User: What surface does this 67-residue minibinder cover on its target, a DUF6883 domain-containing protein from Methylobacterium?

Target sequence: MRPGFDGRPDLVIPFPKLTHYLLHDQGAAPSKAKFFIGHGFDRRVPIVLAQALWRQASPENYQSVRIVPFGRNLVFEGPILTPHGTAPIILSVWHAPHDDPRHVARFVTAYPS

Starting binder: MRKLTKEERKEAAKIAERFLRALRKGKKTGDYEEAQEILQRAQRKFPNARVFDQAQEILDKAAKEDN

Folding the sequences together gives this model.
């Protein structure tokens, strides 16, 4: 196993991160939202993007781990299969807190690389 | 499990897009042979790339719904 990454933890996506952030083109990251909406992901069916992100964040796509104040950010780089029939390469970022005994990483963000 | 290099990830993405185009043709014609051939070649070249396992599931579902 690579340093700082010992298999994939359980990945959790709070659905508001999809409906009110990543698929919300009038939200905090409109350029990211326009990217995912433009590839066919639909804010009204967020499970489709969630499943695509979970599958993109697989061990062979692991790029790095970054130590941050309250834990570690796991970064995965690789293709995401989209509803429009494209496979763009994205980065996805997942945060694993130091003190969480559940060995869980929560979705932070994703964007084209 | 061995991670893919940046070059390998780019190649896998390109093959996955070729597969998705072939799959759309197969949904229109009922003939999934081209899509399956692309996947078989991809799986031989990248046996550790989970994206092609996902693609195989998509193909199998599409072919089953047409039958």
């Amino acid at each position: 196993m690579r340093p700082g990454f010992d298999g994939r933890p359980d990945l959790v996506i709070p659905f508001p991160k999809l409906t009110h952030y990543l698929l919300h083109d009038q939200g905090a990251a409109p350029s990211k939202a326009k990217f995912f909406i433009g590839h066919g992901f639909d804010r009204r069916v967020p499970i489709v993007l969630a499943q695509a992100l979970w599958r993109q964040a697989s061990p062979e796509n692991y790029q790095s781990v970054r130590i941050v104040p309250f834990g570690r950010n796991l970064v995965f780089e690789g293709p995401i299969l989209t509803p429009h029939g494209t496979a763009p390469i994205i980065l996805s970022v997942w945060h694993a807190p130091h003190d969480d005994p559940r060995h869980v990483a929560r979705f932070v963000t994703a964007y084209p690389s | 499990m061995r991670k893919l290099t940046k070059e390998e990830r780019k190649e896998a993405a390109k093959i996955a897009e070729r597969f998705l185009r072939a799959l759309r043709k197969g949904k229109k014609t009922g003939d999934y042979e081209e899509a399956q051939e692309i996947l078989q070649r991809a799986q031989r070249k990248f046996p550790n790339a989970r994206v092609f396992d996902q693609a195989q599931e998509i193909l199998d579902k599409a072919a089953k719904e047409d039958n």

Advisor: It covers a largely polar, helical stretch around the target's R55 and E60, plus a strand and loop region from E77 to I89 that includes the nonpolar P79 and L81. The binder's first helix lies along the strand and loop, its third helix meets R55, E60 and L81, and its N-terminal tail rests near P59 and Y62. All structures and effects here are computed predictions, with no binding measurements behind them.

User: What does E57W do in the binder's third helix?

Advisor: Predicted affinity stays about the same. E57 forms a salt bridge with the target's R55, while tryptophan finds no lasting partner, so that bridge appears dispensable here. The starting design remains the parent sequence.

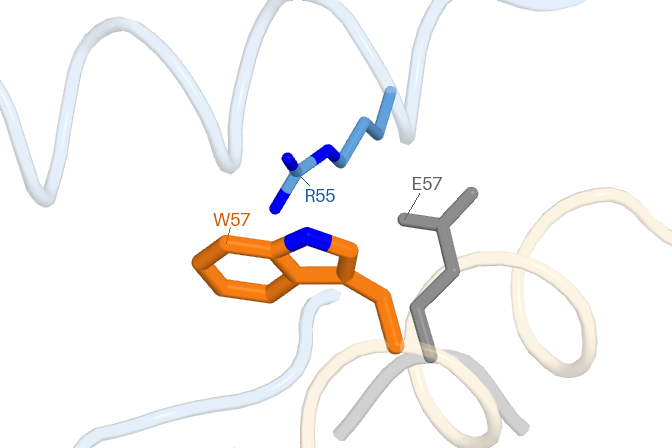
E57W near target R55, with the old side chain in gray, the new one in orange and the target in blue. Dashes in these pictures mark polar contacts in a single prediction; the description keeps to bonds found in a majority of the models.

User: And E57M at the same position?

Advisor: Again, predicted affinity is essentially unchanged. Methionine only grazes the target's R55 and cannot pair with its charge, further suggesting that the bridge contributes little. The parent sequence keeps E57.

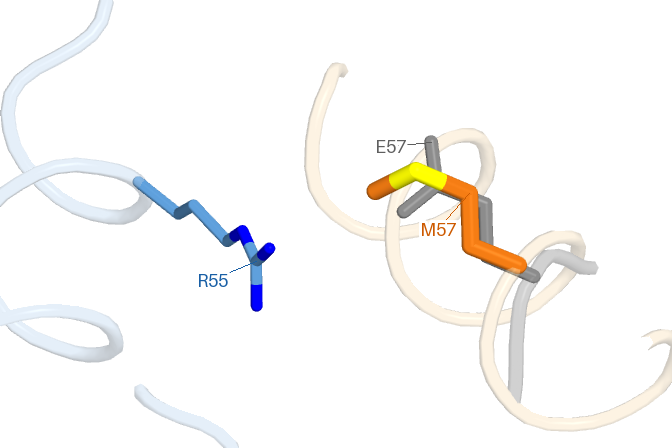
E57M beside target R55.

User: How about E17K in the first helix with R50Y in the third?

Advisor: This variant is expected to be a weaker binder. In the parent sequence, E17 lies against the target's T86 and A87 and hydrogen-bonds to the A87 backbone, while R50 meets the target's S58 and E60. The variant has no reliable placement, so its contacts are unknown and neither mutation can be singled out.

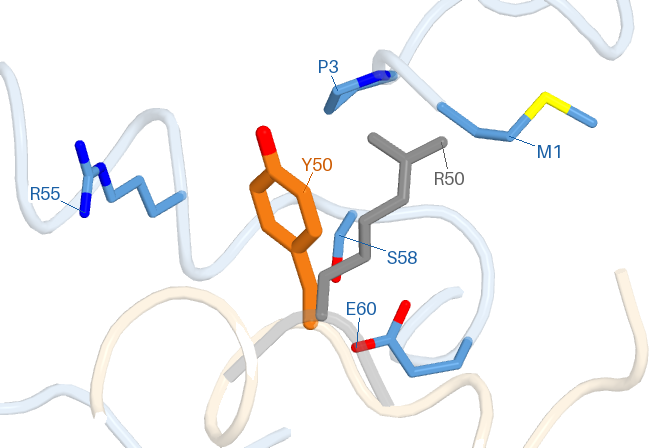
R50Y with target R55, S58 and E60.

User: What happens with A16L and K61E?

Advisor: Predicted affinity decreases sharply. A16, in the first helix, lightly touches the target's L81 and A87, and K61, in the third, has no stable contact. Leucine may be too large for the space, but the binding arrangement is uncertain and the charge reversal could also matter.

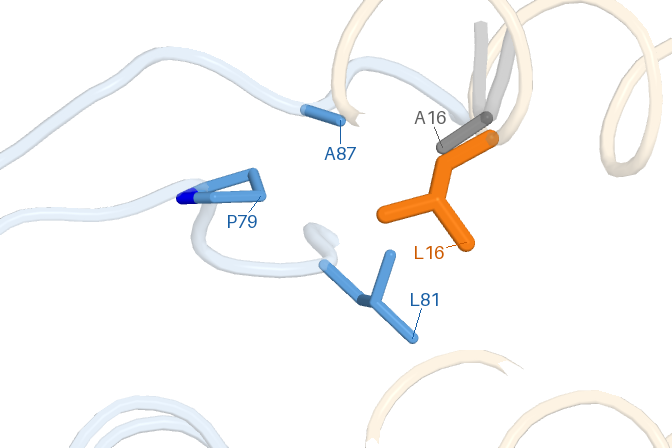
A16L among target P79, L81 and A87.

User: And A49E, in the loop before the third helix?

Advisor: Little change in affinity is expected. Alanine just brushes the target's E60, whereas glutamate hydrogen-bonds to its N61. Meanwhile, the binder's R50 gains contact with target P59 but loses its backbone hydrogen bond to E60. These changes may cancel, and the mutation is not kept.

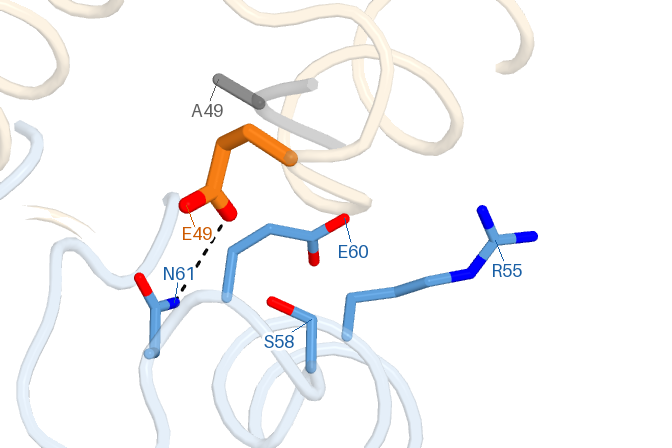
A49E near target E60 and N61.

User: What about Q54K together with D66E?

Advisor: The pair is expected to reduce affinity greatly. Both sit in the third helix, where Q54 rests against the target's R55 and L81 and D66 has no steady partner. Lysine could be repelled by R55, though this is an inference about one of two mutations, without a dependable model of the complex.

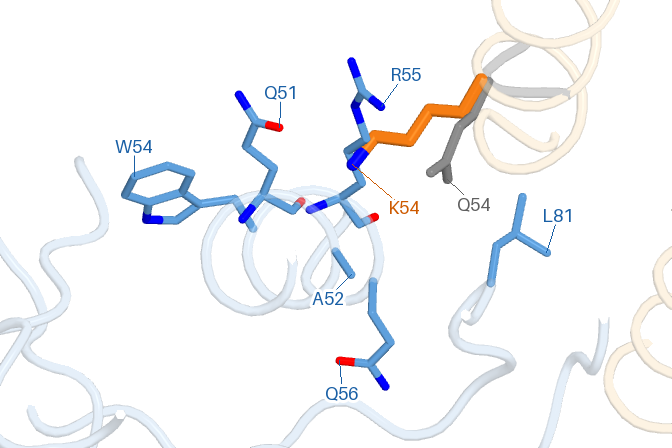
Q54K near target R55 and L81, with the variant overlaid on the parent's pose.

User: Does M1K change anything at the binder's N-terminus?

Advisor: Predicted affinity holds roughly level. Methionine lies against the target's P59, and lysine gives up that contact, which suggests that the tip of the tail adds little. M1 stays.

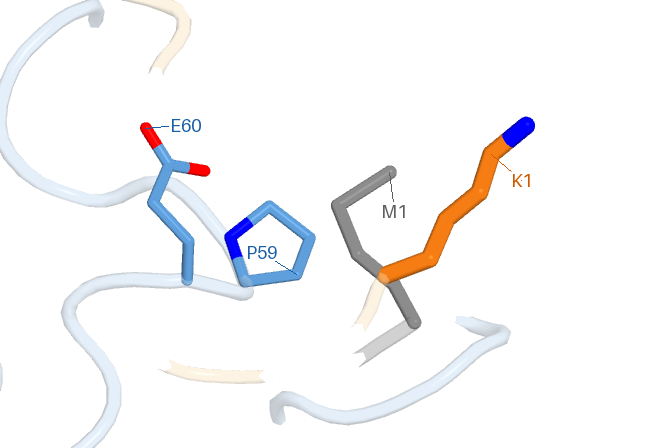
M1K with target P59 and E60.

User: What does the charge reversal K6E do?

Advisor: It is expected to reduce affinity. K6, early in the first helix, makes only glancing contact with the target's E77. Glutamate would bring like charges together near the salt bridge between E77 and the binder's R9. Repulsion is plausible, but the variant's position is too uncertain to confirm it.

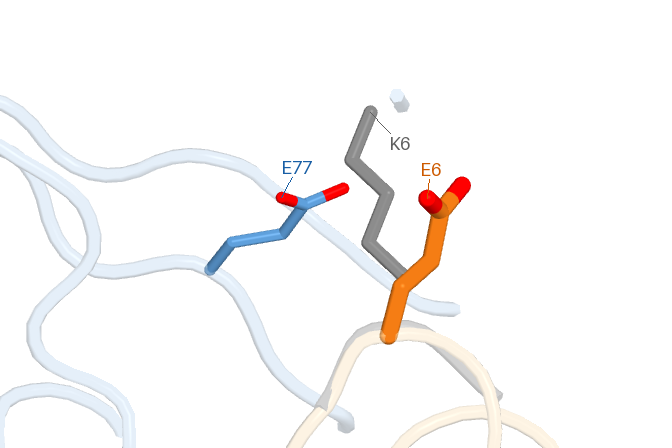
K6E beside target E77.

User: And K10A with L20A, both in the first helix?

Advisor: This variant is expected to be a much weaker binder. K10 only skims the target's I89, while L20 sits against its loop at G85 and T86. No clear binding arrangement emerges with the alanines. Losing leucine's nonpolar surface is a reasonable explanation, although the two effects cannot be separated.

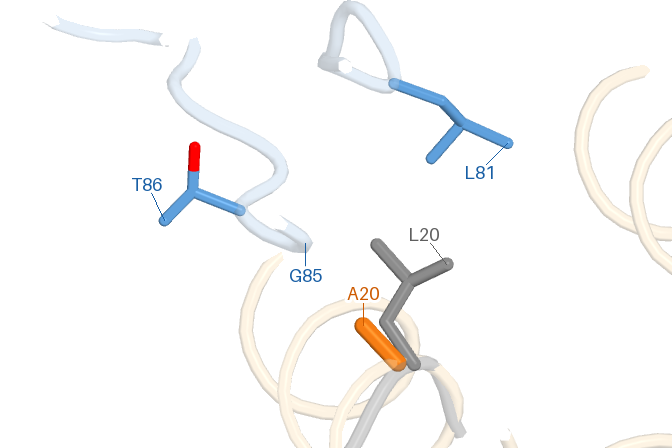
L20A near target L81, G85 and T86, with the variant superimposed on the parent's pose.

User: How do K3F and A16Y fare together?

Advisor: There is a large decrease in predicted affinity. K3 in the tail normally leans on the target's Y62, and A16 sits close to its L81 and A87. The new contacts cannot be assigned. Both variants that enlarge A16 fare badly, hinting at limited room, but each carries another mutation.

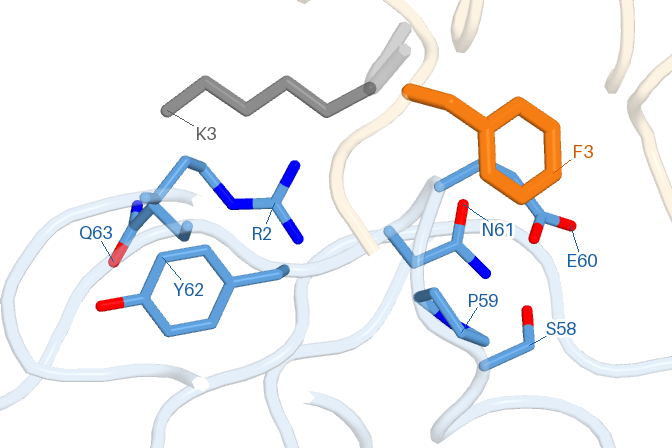
K3F near target E60, Y62 and Q63, with the variant placed in the parent's pose.

User: What about E17T on its own?

Advisor: Predicted affinity increases, and this variant becomes the parent sequence. Glutamate contacts the target's T86 and A87 and hydrogen-bonds to the A87 backbone, whereas threonine scarcely reaches A87 in this model. A short, neutral side chain may suit this loop, but the contacts do not explain the gain.

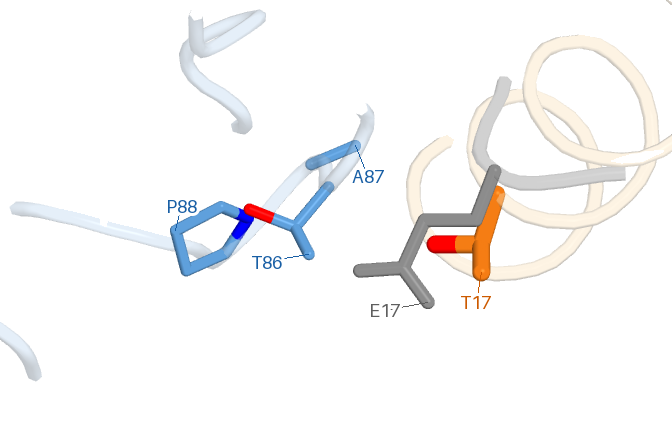
E17T with target T86, A87 and P88.

User: What comes of adding A12Q and Q54F?

Advisor: Together they are expected to enhance affinity, and both are carried forward. Position 12, in the first helix, has no steady contact before or after. Position 54 goes from touching the target's R55 and L81 to lying against its W54 and R55, both suitable neighbors for an aromatic ring.

Elsewhere, the binder's K3 gains a hydrogen bond to the backbone of target Q63, L4 loses its backbone hydrogen bond to target E60, and A13 and V51 lose contact with target P79. Neither mutation can take sole credit.

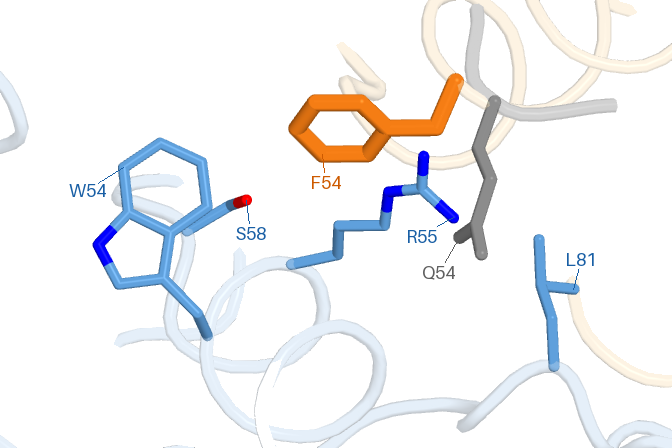
Q54F among target W54, R55, S58 and L81.

User: And A13S, in the first helix?

Advisor: The variant is expected to be a stronger binder and takes over as the parent sequence. Serine keeps alanine's contact with the target's I89 and adds a hydrogen bond to the A87 backbone, so it probably helps by supplying a polar partner with little extra bulk. The binder's K3 also settles against target Q63, and V51 regains target P79.

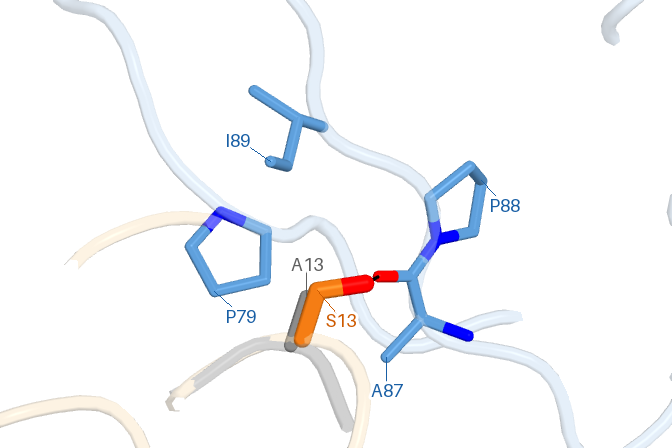
A13S with target P79, A87, P88 and I89.

User: What does R50E do in the third helix?

Advisor: Predicted affinity increases substantially, and the mutation joins the parent sequence. Arginine contacts the target's S58 and E60, with a backbone hydrogen bond to E60. Glutamate keeps S58 and now lies against the target's R55, forming a salt bridge. Replacing a positive charge with a negative one beside R55 likely accounts for much of the gain. The binder's F54 also picks up target L81, and K3 shifts its packing from target Q63 to Y62.

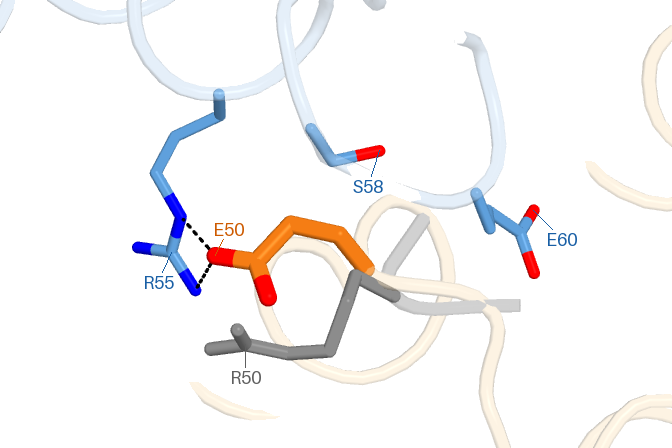
R50E near target R55, S58 and E60.

User: How does E50F compare with that?

Advisor: It is expected to reduce affinity. Phenylalanine touches the target's R2, S58 and P59, and its backbone hydrogen-bonds to E60, but the bridge to R55 disappears. The binder's K3 also leaves target Y62. The new packing apparently cannot replace the charge pair, so E50 stays.

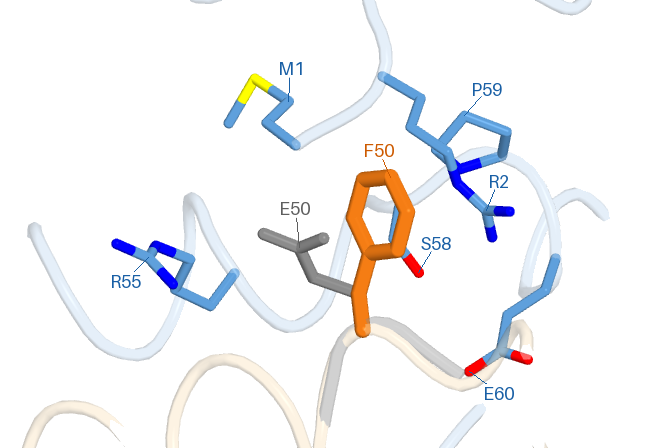
E50F with target R2, R55, S58, P59 and E60.

User: And E50I combined with N48H in the preceding loop?

Advisor: Predicted affinity decreases. Position 48 only brushes the target's E60 with either side chain. Isoleucine meets the target's S58 and E60 much as the original arginine does, backbone hydrogen bond included, and has no bridge to R55. That fits a preference for glutamate, although N48H may contribute.

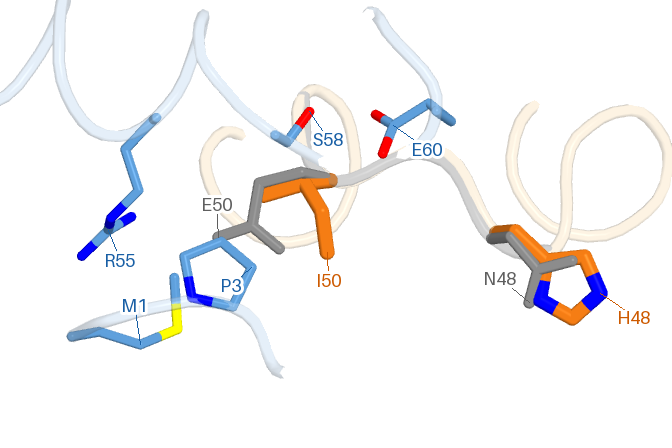
E50I and N48H near target R55, S58 and E60.

User: What about Q12W with A55L?

Advisor: A far weaker binder is expected. In the current parent sequence, Q12 hydrogen-bonds to the target's E60, and A55 in the third helix grazes its L81. The larger side chains might crowd the interface or cost that hydrogen bond, but there is no trustworthy pose to show either.

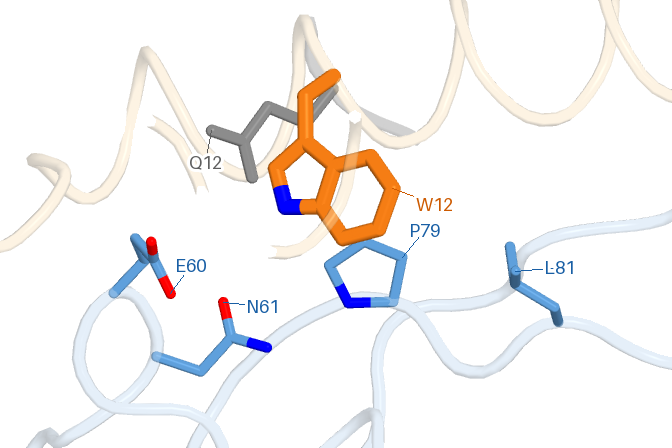
Q12W among target E60, N61, P79 and L81.

User: What does M1D do in the tail?

Advisor: It leaves predicted affinity about where it is. Aspartate loses methionine's contacts with the target's P59 and E60. The binder's K3 trades target Y62 for Q63, and F54 gains target A52. As with M1K, the first residue seems to matter little, and the parent sequence stands.

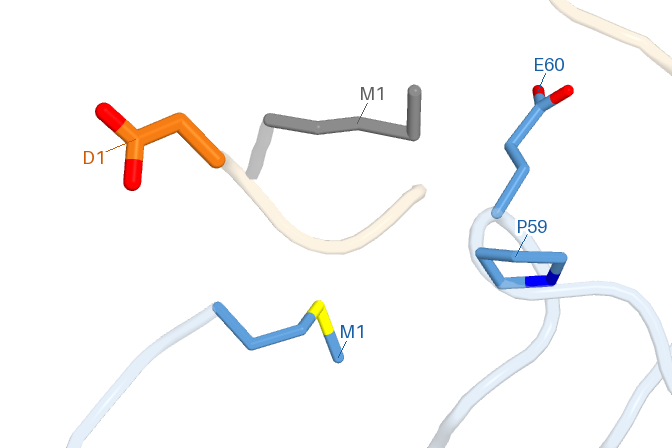
Binder mutation M1D near target M1, P59 and E60.

User: And S13D together with E50P?

Advisor: Predicted affinity decreases steeply. The mutations remove the serine that bonds to the target's A87 backbone and the glutamate that pairs with its R55. Aspartate could put a charge against the target's nonpolar I89, and proline restricts the binder's backbone. Either might contribute, as the variant cannot be placed with confidence.

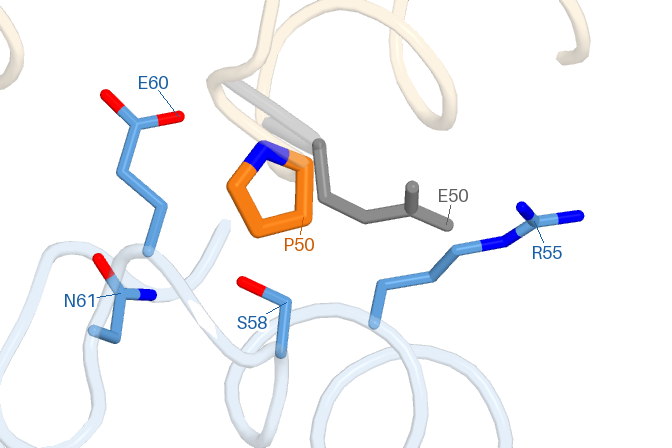
E50P with target R55, S58, E60 and N61.

User: Which design comes out best overall?

Advisor: The one carrying A12Q, A13S, E17T, R50E and Q54F. It is expected to be a much stronger binder than the starting design, and its interface is modelled with confidence.

Final sequence: MRKLTKEERKEQSKIATRFLRALRKGKKTGDYEEAQEILQRAQRKFPNAEVFDFAQEILDKAAKEDN

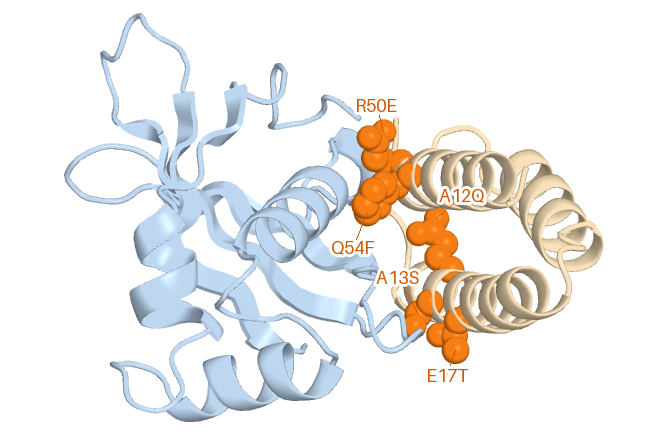
The whole final complex, with the target in pale blue, the binder in pale orange and the side chains that differ from the start as orange spheres.

User: So what does this target want from a binder?

Advisor: On the binder's third helix, the predictions most clearly favor glutamate at position 50, paired with the target's R55. E57 bridges to the same arginine but is replaceable in the starting design, so the placement of a charge seems to matter. Nonpolar side chains complete this patch, with V51 on the target's P79 and L81, and F54 on its Q51, R55 and L81. F54 is favored jointly with Q12, which hydrogen-bonds to target E60.

On the first helix, the predictions favor small hydroxyl-bearing residues, S13 and T17, both hydrogen-bonded to the target's A87 backbone in the final model. Around them, R9 pairs with target E77, L20 covers target L81, G85 and T86, and R24 bonds to the backbone of target H84, though no variant isolates these contributions. In the tail, K3 meets the target's Y62 and Q63, while position 1 tolerates either charge.

The predictions disfavor glutamate at binder position 6 and a nonpolar replacement for E50. Less certainly, because the mutations come in pairs, they also argue against bulk at 16 and 55, tryptophan at 12, aspartate at 13, lysine at 17 or 54, and trimming L20 to alanine.